# Design review: a nanobody against a response regulator from Pedobacter mucosus

The target is a response regulator from Pedobacter mucosus; the chain shown may be one domain of it.

Target sequence: MKRILVLDDNEDILFVMQLLLEEEGYEVKCIYNPSEFMPLMLEFKPNLVILDIQLGTQDGRALCELLQHLEDTKEIPILMMSAKTNITVMGGYSCKAEELISKPFDIEQMARTIAYHLNK

Starting nanobody: QVQLVESGGGLVQAGASLRLSCAASGSPRLLRLLDSGWYRQAPGKQRELVAAISSRDGSTNYADSVKGRFTISRDRAKNMVYLQMNSLKPEDTAVYYCNFGINNPYYSYNSWGQGTQVTVSS

Computed backbone of the complex, before any changes:
């Protein structure tokens, strides 16, 4: 069973992502507090990570950069989410996210994108 | 995923009534989240909203052209949505589509049936 970790500070997104990804047969952890992220990366060991860029006062791209500097997590595909239409994926960070997904996202397209990156 | 099957269309005389049915199947959790509605498309026109019913509180919304004549209802236990169409007029002639969907600032989902033809002769 593939494991997916989702970090977003919007509870409506976390609810729909939990629902969607469980229906697709994934094991899912959805968190809204960035302080939980690194402990769960180590304990849950996700096969794919979905990060919101805007995490209150923090930036999810910094977490993406951190993961890619660590030997145990650098190969894990990362999908970034953003509500901003003109934000560049990297914005001065050295993160190589697989995709930048704009909000609002289509639920079925999100599921297809996740499946693609899990199986490539 | 949510799959929709419409039924109840046909050819009727002006002034008659029809009841359209929409059977929804698929994810029980997604079905509870989604609003429902009926849209119609006449030849050469854009698809337009006819009636909608909110999943949140059951509130309804109708196009001005059908108010007082059409009634939308939803049976959540059976996952059915109905459109009672009374006092039909020739201008109600269209393909009628059932929709289950939601659109908000964060995500969207929309599922459509293949449509059922309603023809109202004078």

Every structure and every effect on binding described here was computed by a predictive model, and none was measured in a laboratory. Residues are numbered sequentially along each chain shown.

1. The first mutant carried R29L/Y107F, one swap in CDR1 and one in CDR3. Once R29L/Y107F was introduced, the predicted interaction between binder and target weakened. In the starting design, binder R29 lay against target L19 and formed a salt bridge with target E22, while binder Y107 sat among D12, V16, F105 and I107 of the target. The model could not place the mutant reliably, so its new contacts can't be read. Leucine has no charge to offer E22, which may have contributed, but the two swaps were not separated. Both were dropped, and the starting design remained the working design.

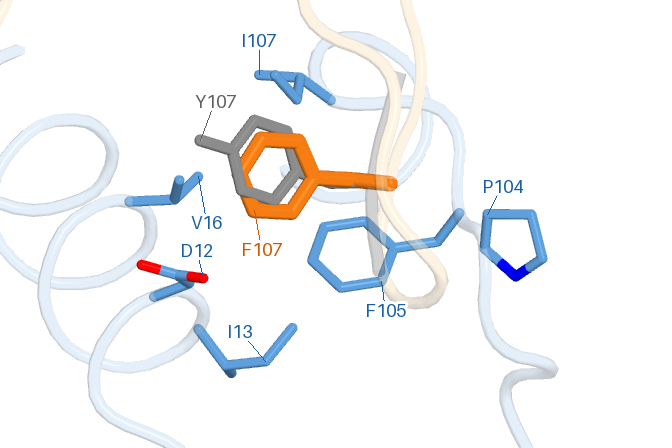
Close-up of Y107F from the R29L/Y107F mutant, with the old side chain gray, the new one orange and target residues including D12, V16, F105 and I107 in blue. The close-ups each come from a single predicted structure, whose polar contacts are dashed; the description keeps to bonds found in a majority of the models.

2. The next mutant carried S27R, in CDR1. The predicted outcome of S27R was a large stabilization of the complex with the target. Serine 27 had made only marginal contact with target E23. The arginine formed salt bridges with target E24 and E108, a plausible gain for a positive side chain among acidic ones. Its neighbors also engaged more fully: the backbone of binder R29 hydrogen-bonded to E23, L30 reached I107, and L33 reached F15. S27R was carried forward into the working design.

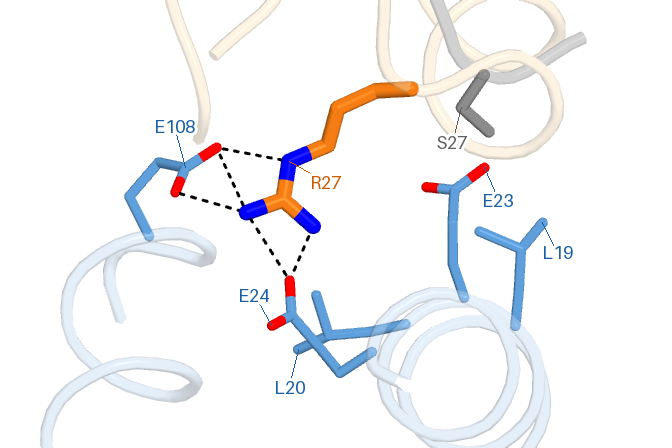
Close-up of S27R, with target residues L19, L20, E23, E24 and E108.

3. This mutant carried R27S/Y106F, returning position 27 to serine and changing a CDR3 tyrosine. With R27S/Y106F installed, the nanobody was predicted to prove a far inferior binder. In the working design, R27 bridged to target E24 and E108. Y106 hydrogen-bonded to N10, lay against N10, D12 and I13, and paired backbone to backbone with F105. No trustworthy placement emerged for the mutant. Since S27R alone had brought a large predicted gain, undoing it probably accounts for part of the loss; the share due to Y106F is unknown. The working design kept R27 and Y106.

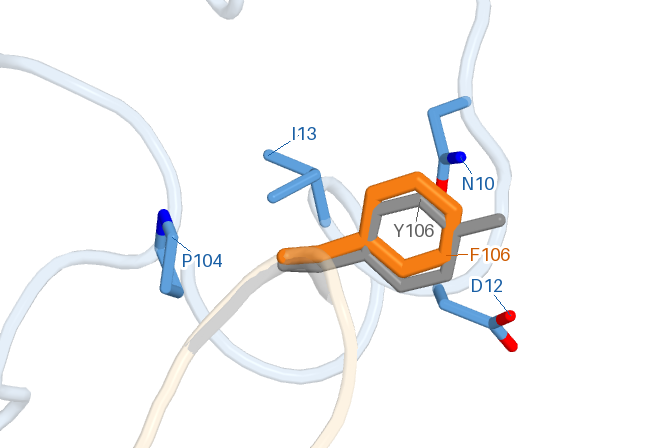
Close-up of Y106F from the R27S/Y106F mutant, with target residues N10, D12, I13 and P104.

4. The swap here was N104Y, near the start of the CDR3 contact stretch. Modelled in complex with the target, the N104Y mutant was seemingly a much weaker binder. Asparagine 104 had only grazed target P104, so little direct contact was at stake. The model gave no dependable placement for the tyrosine version, and the contacts don't explain so large a predicted loss. Tyrosine is much bulkier than asparagine, but whether size was the problem can't be told. N104 stayed.

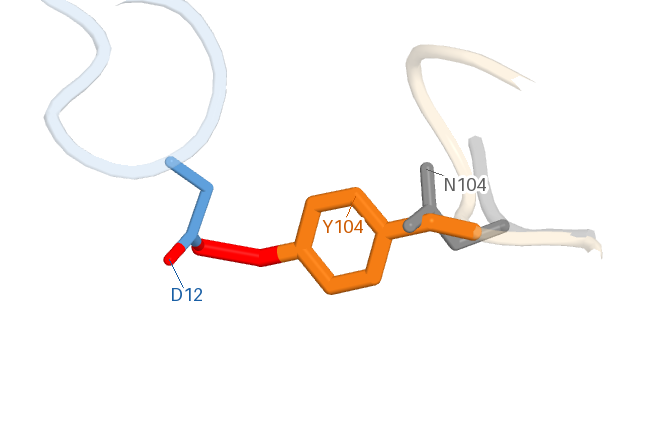
Close-up of N104Y, with target residue D12.

5. The next mutant carried P105F, one position further along CDR3. Seemingly, its affinity for the target was lower than that of the working design, by a plain margin in the prediction. Both the old proline and the new phenylalanine made only slight contact with target K103 and P104. The differences appeared in CDR1 instead: R27 lost its salt bridge with E108, L30 lost I107, and L33 lost L19. The larger aromatic ring may have disturbed the fit indirectly, though the contacts don't show how. P105 was retained.

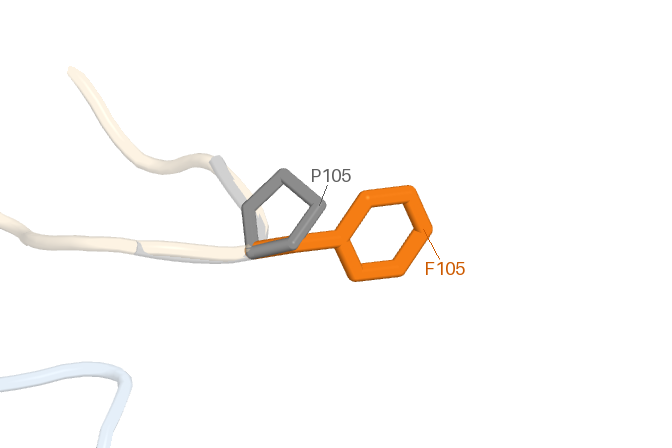
Close-up of P105F; no target residue is close enough to be drawn.

6. Two neighboring CDR3 tyrosines changed together in Y106H/Y107S. Once Y106H/Y107S was introduced, the predicted interaction with the target weakened greatly. Y106 had held target N10, D12 and I13, while Y107 had rested on V16, F105 and I107. The mutant had no reliable placement from which to read replacement contacts. Serine is small and polar, so it could not fill the space of a tyrosine against those nonpolar residues, which may be part of the reason. The swaps were not tested apart, and neither was carried forward.

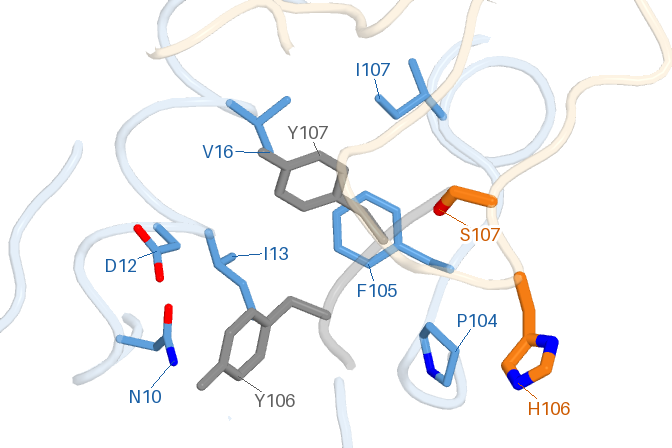
The Y106H/Y107S mutant laid onto the earlier design's pose, with target residues including N10, I13, V16, F105 and I107.

7. This mutant carried R27S/S108T, pairing the CDR1 reversal with a CDR3 swap. The predicted outcome of R27S/S108T was a strong destabilization of the complex with the target. Serine 27 only skimmed target E23, and both salt bridges of R27 were gone. Threonine 108 kept the backbone pairing with F105 and I107 and added contact with P104. Elsewhere, the R29 backbone bond to E23, the L30 contact with I107 and the L33 contact with L19 disappeared. Losing the arginine is the likelier culprit, given the earlier result for S27R alone, but S108T was not isolated. The working design was unchanged.

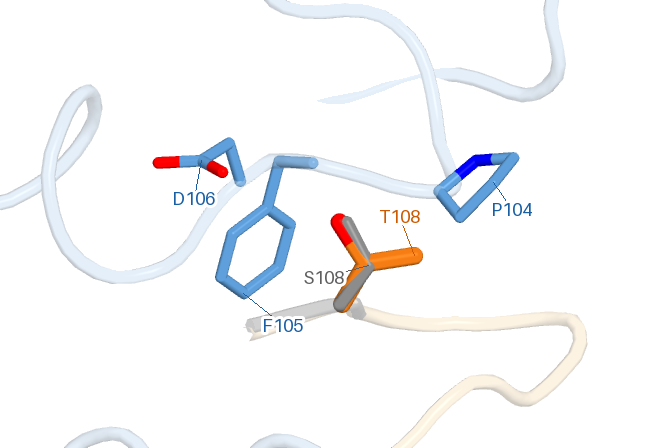
Close-up of S108T from the R27S/S108T mutant, with target residues P104, F105 and D106.

8. The swap was Y109D, toward the end of the CDR3 contact stretch. With Y109D installed, the nanobody was predicted to prove a far inferior binder. Tyrosine 109 had rested on target I107 and E108. Aspartate instead placed a negative charge close to the negative E108, and its contact with I107 was gone. Repulsion between like charges, together with the lost nonpolar contact, is a reasonable inference for the decline. Y109 stayed.

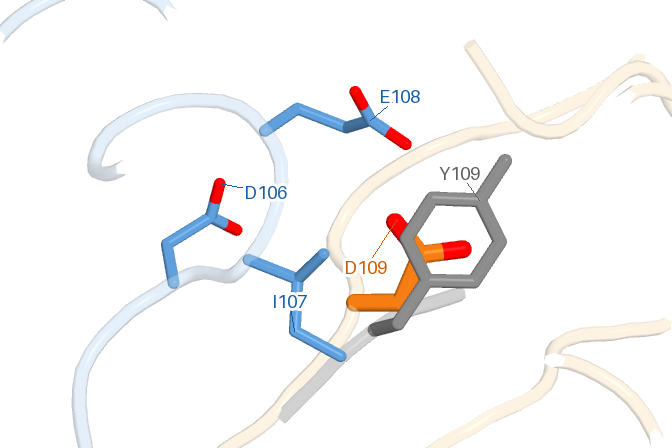
Close-up of Y109D, with target residues D106, I107 and E108.

9. The next mutant carried L33P/Y106F, one swap in CDR1 and one in CDR3. Modelled in complex with the target, the L33P/Y106F mutant was seemingly a much weaker binder. Leucine 33 had touched target F15 and L19; proline kept only L19. Phenylalanine 106 still lay against N10 and I13 and retained its backbone pairing with F105, but lost the hydrogen bond to N10 and the contact with D12. The L30 backbone gained a bond to E23. Phenylalanine lacks tyrosine's hydroxyl, which fits the lost hydrogen bond, but the predicted decline can't be divided between the swaps. Both were dropped.

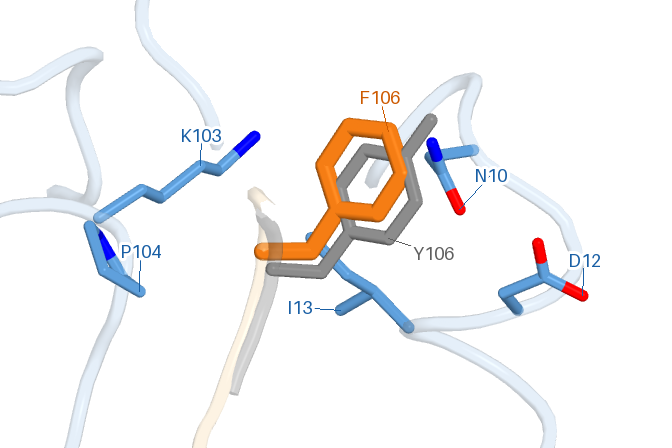
Close-up of Y106F from the L33P/Y106F mutant, with target residues N10, D12, I13, K103 and P104.

10. Here the swap was R27Y, in CDR1. Seemingly, the mutant's affinity for the target was about the same as that of the working design. The salt bridges from R27 to E24 and E108 disappeared, but tyrosine lay against target L20, E23 and E24 and hydrogen-bonded to E24. R29 gained a salt bridge with E23, and the L30 backbone a bond to that residue, while Y106 lost its hydrogen bond to N10. A large side chain with both nonpolar surface and a polar group may therefore substitute for charge here. With no predicted advantage, R27Y was not adopted.

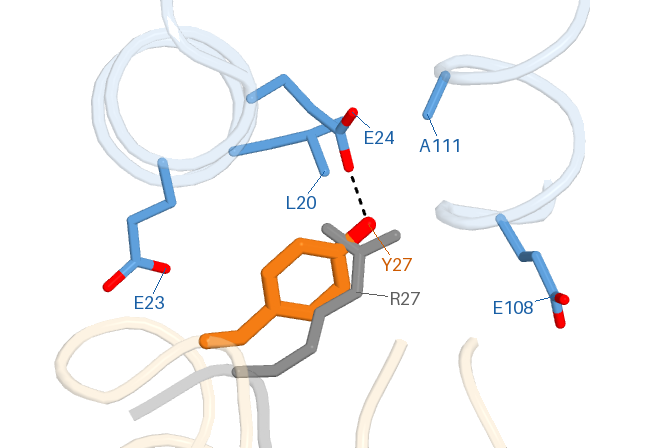
Close-up of R27Y, with target residues L20, E23, E24, E108 and A111.

11. This mutant carried Y107K, in the middle of the CDR3 contacts. Once Y107K was introduced, the predicted interaction with the target weakened greatly. Tyrosine 107 had rested on target V16, F105 and I107; lysine kept only the backbone pairing with F105 and I107. The whole binding pose shifted. Y106 lost its contacts with N10 and R29 its backbone bond to E23, while the V2 backbone gained a bond to E108 and R27 reached L20. A charged lysine is probably a poor match for the nonpolar surroundings that had accepted an aromatic ring. Y107 stayed.

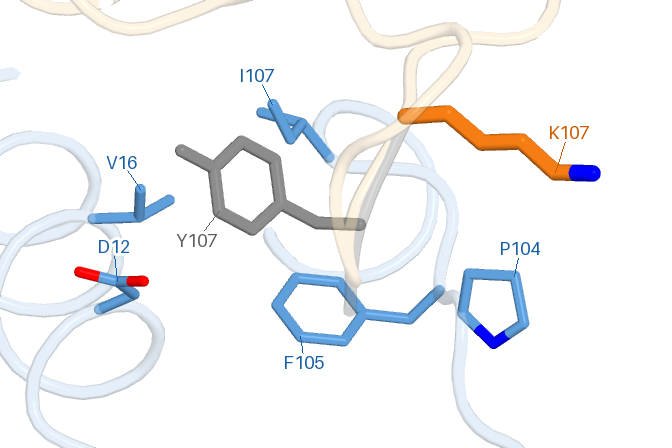
Close-up of Y107K, with target residues D12, V16, P104, F105 and I107.

12. The swap was L33G, in CDR1. The predicted outcome of L33G was a strong destabilization of the complex with the target. Leucine 33 had touched target F15 and L19, whereas glycine kept no steady contact. R27 gained contact with E23 and Y107 with D12, but these additions did not offset the predicted loss. Glycine has no side chain to fill the nonpolar space, which is a likely reason. L33 was kept.

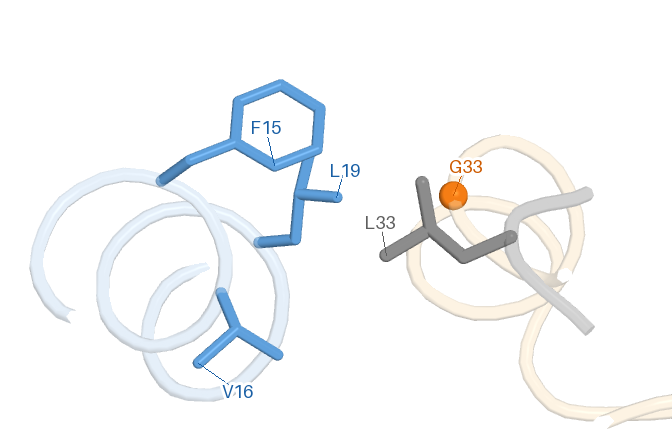
Close-up of L33G, with target residues F15, V16 and L19.

13. The same position was changed again, this time by L33V. With L33V installed, the nanobody was predicted to prove a roughly equivalent binder. Valine kept the contacts with target F15 and L19, and Y107 gained one with D12. Valine is smaller than leucine but still nonpolar, which probably explains why it was tolerated where glycine was not. The swap offered no clear predicted gain, so the working design retained L33.

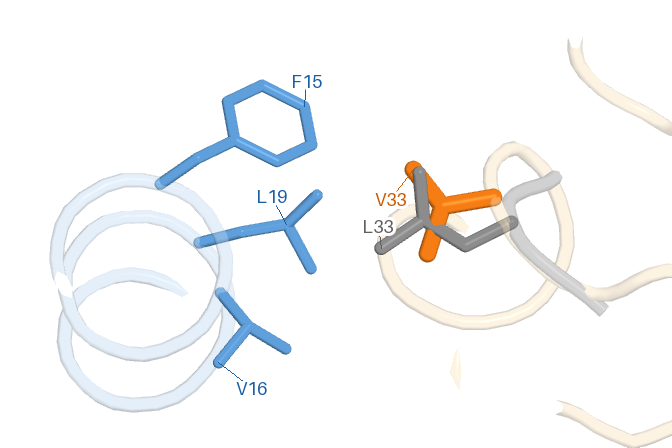
Close-up of L33V, with target residues F15, V16 and L19.

14. The next mutant carried P105D, in CDR3. Modelled in complex with the target, the P105D mutant was seemingly about equal to the working design as a binder. Aspartate, like proline before it, made only marginal contact with target K103 and P104. Although its charge is opposite to that of K103, no salt bridge appeared. So little contact before and after fits the small effect. P105 remained in place.

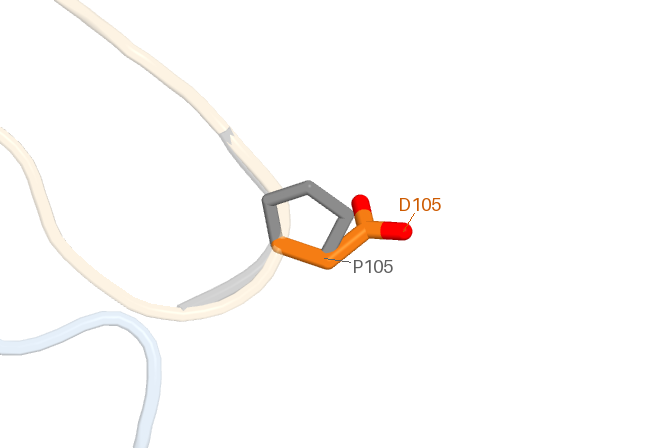
Close-up of P105D; no target residue is close enough to be drawn.

15. This mutant carried P28T/S108R, one swap in CDR1 and one in CDR3. Seemingly, its affinity for the target was plainly higher than that of the working design. Proline 28 had only brushed target E23; threonine 28 hydrogen-bonded to E23 through its backbone. Arginine 108 preserved the backbone pairing with F105 and I107, while its side chain hydrogen-bonded to the backbone of P104 and lay against D106. Arginine's positive charge near acidic D106 may have helped, but the predicted gain belongs to the pair, since neither swap was isolated. Both were carried forward.

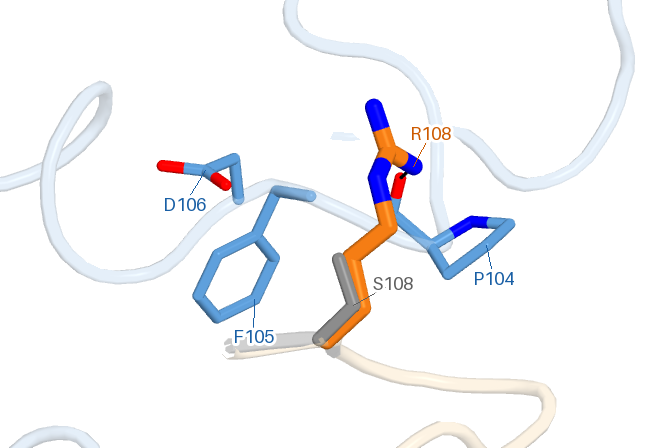
Close-up of S108R from the P28T/S108R mutant, with target residues P104, F105 and D106.

16. The swap here was Y109L, in CDR3. Once Y109L was introduced, the predicted interaction with the target strengthened by a plain margin. Tyrosine 109 had touched target I107 and E108; leucine kept I107 and gave up E108. L30, in CDR1, gained contacts with L19 and L20. A nonpolar leucine suits I107, which may explain part of the gain. Y109L was carried forward.

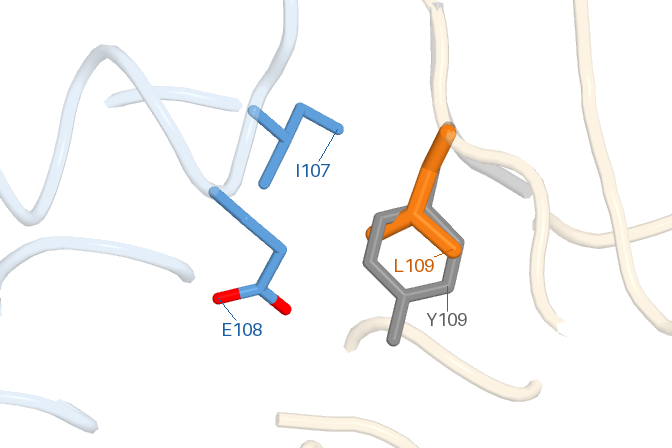
Close-up of Y109L, with target residues I107 and E108.

The last working design was the overall best, and it was predicted to bind far better than the starting nanobody. It carried S27R/P28T/S108R/Y109L.

Final design: QVQLVESGGGLVQAGASLRLSCAASGRTRLLRLLDSGWYRQAPGKQRELVAAISSRDGSTNYADSVKGRFTISRDRAKNMVYLQMNSLKPEDTAVYYCNFGINNPYYRLNSWGQGTQVTVSS

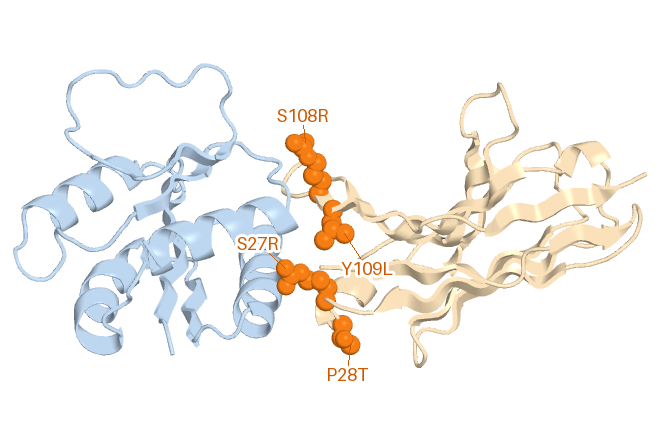
The whole final complex, with the target pale blue, the binder pale orange and the side chains that differ from the start shown as orange spheres.

What this target wants from a binder, as far as the predictions favor anything, is a CDR1 that meets its acidic and nonpolar helix surface and a CDR3 that lies along F105 to I107.

In CDR1, position 27 favors a large side chain able to engage the glutamates. Arginine brought a large predicted gain over serine, and tyrosine did about as well as arginine. Position 33 favors a nonpolar side chain against F15 and L19: leucine and valine were comparable, while glycine was much worse. Proline also fared badly there, but only alongside Y106F. R29 makes sensible contacts with L19 and E22, though its one replacement was tested together with another swap.

In CDR3, position 107 favors an aromatic side chain near V16, F105 and I107, and lysine should be avoided. Y106 is worth keeping as a precaution, since its replacements were tried only in combination. Position 109 favors a nonpolar side chain against I107; leucine surpassed tyrosine, while aspartate beside E108 was strongly disfavored. Arginine at 108 is promising near D106, but its benefit remains tied to P28T. At the edge of the interface, tyrosine at 104 and phenylalanine at 105 are best avoided, even though the contacts don't fully explain why.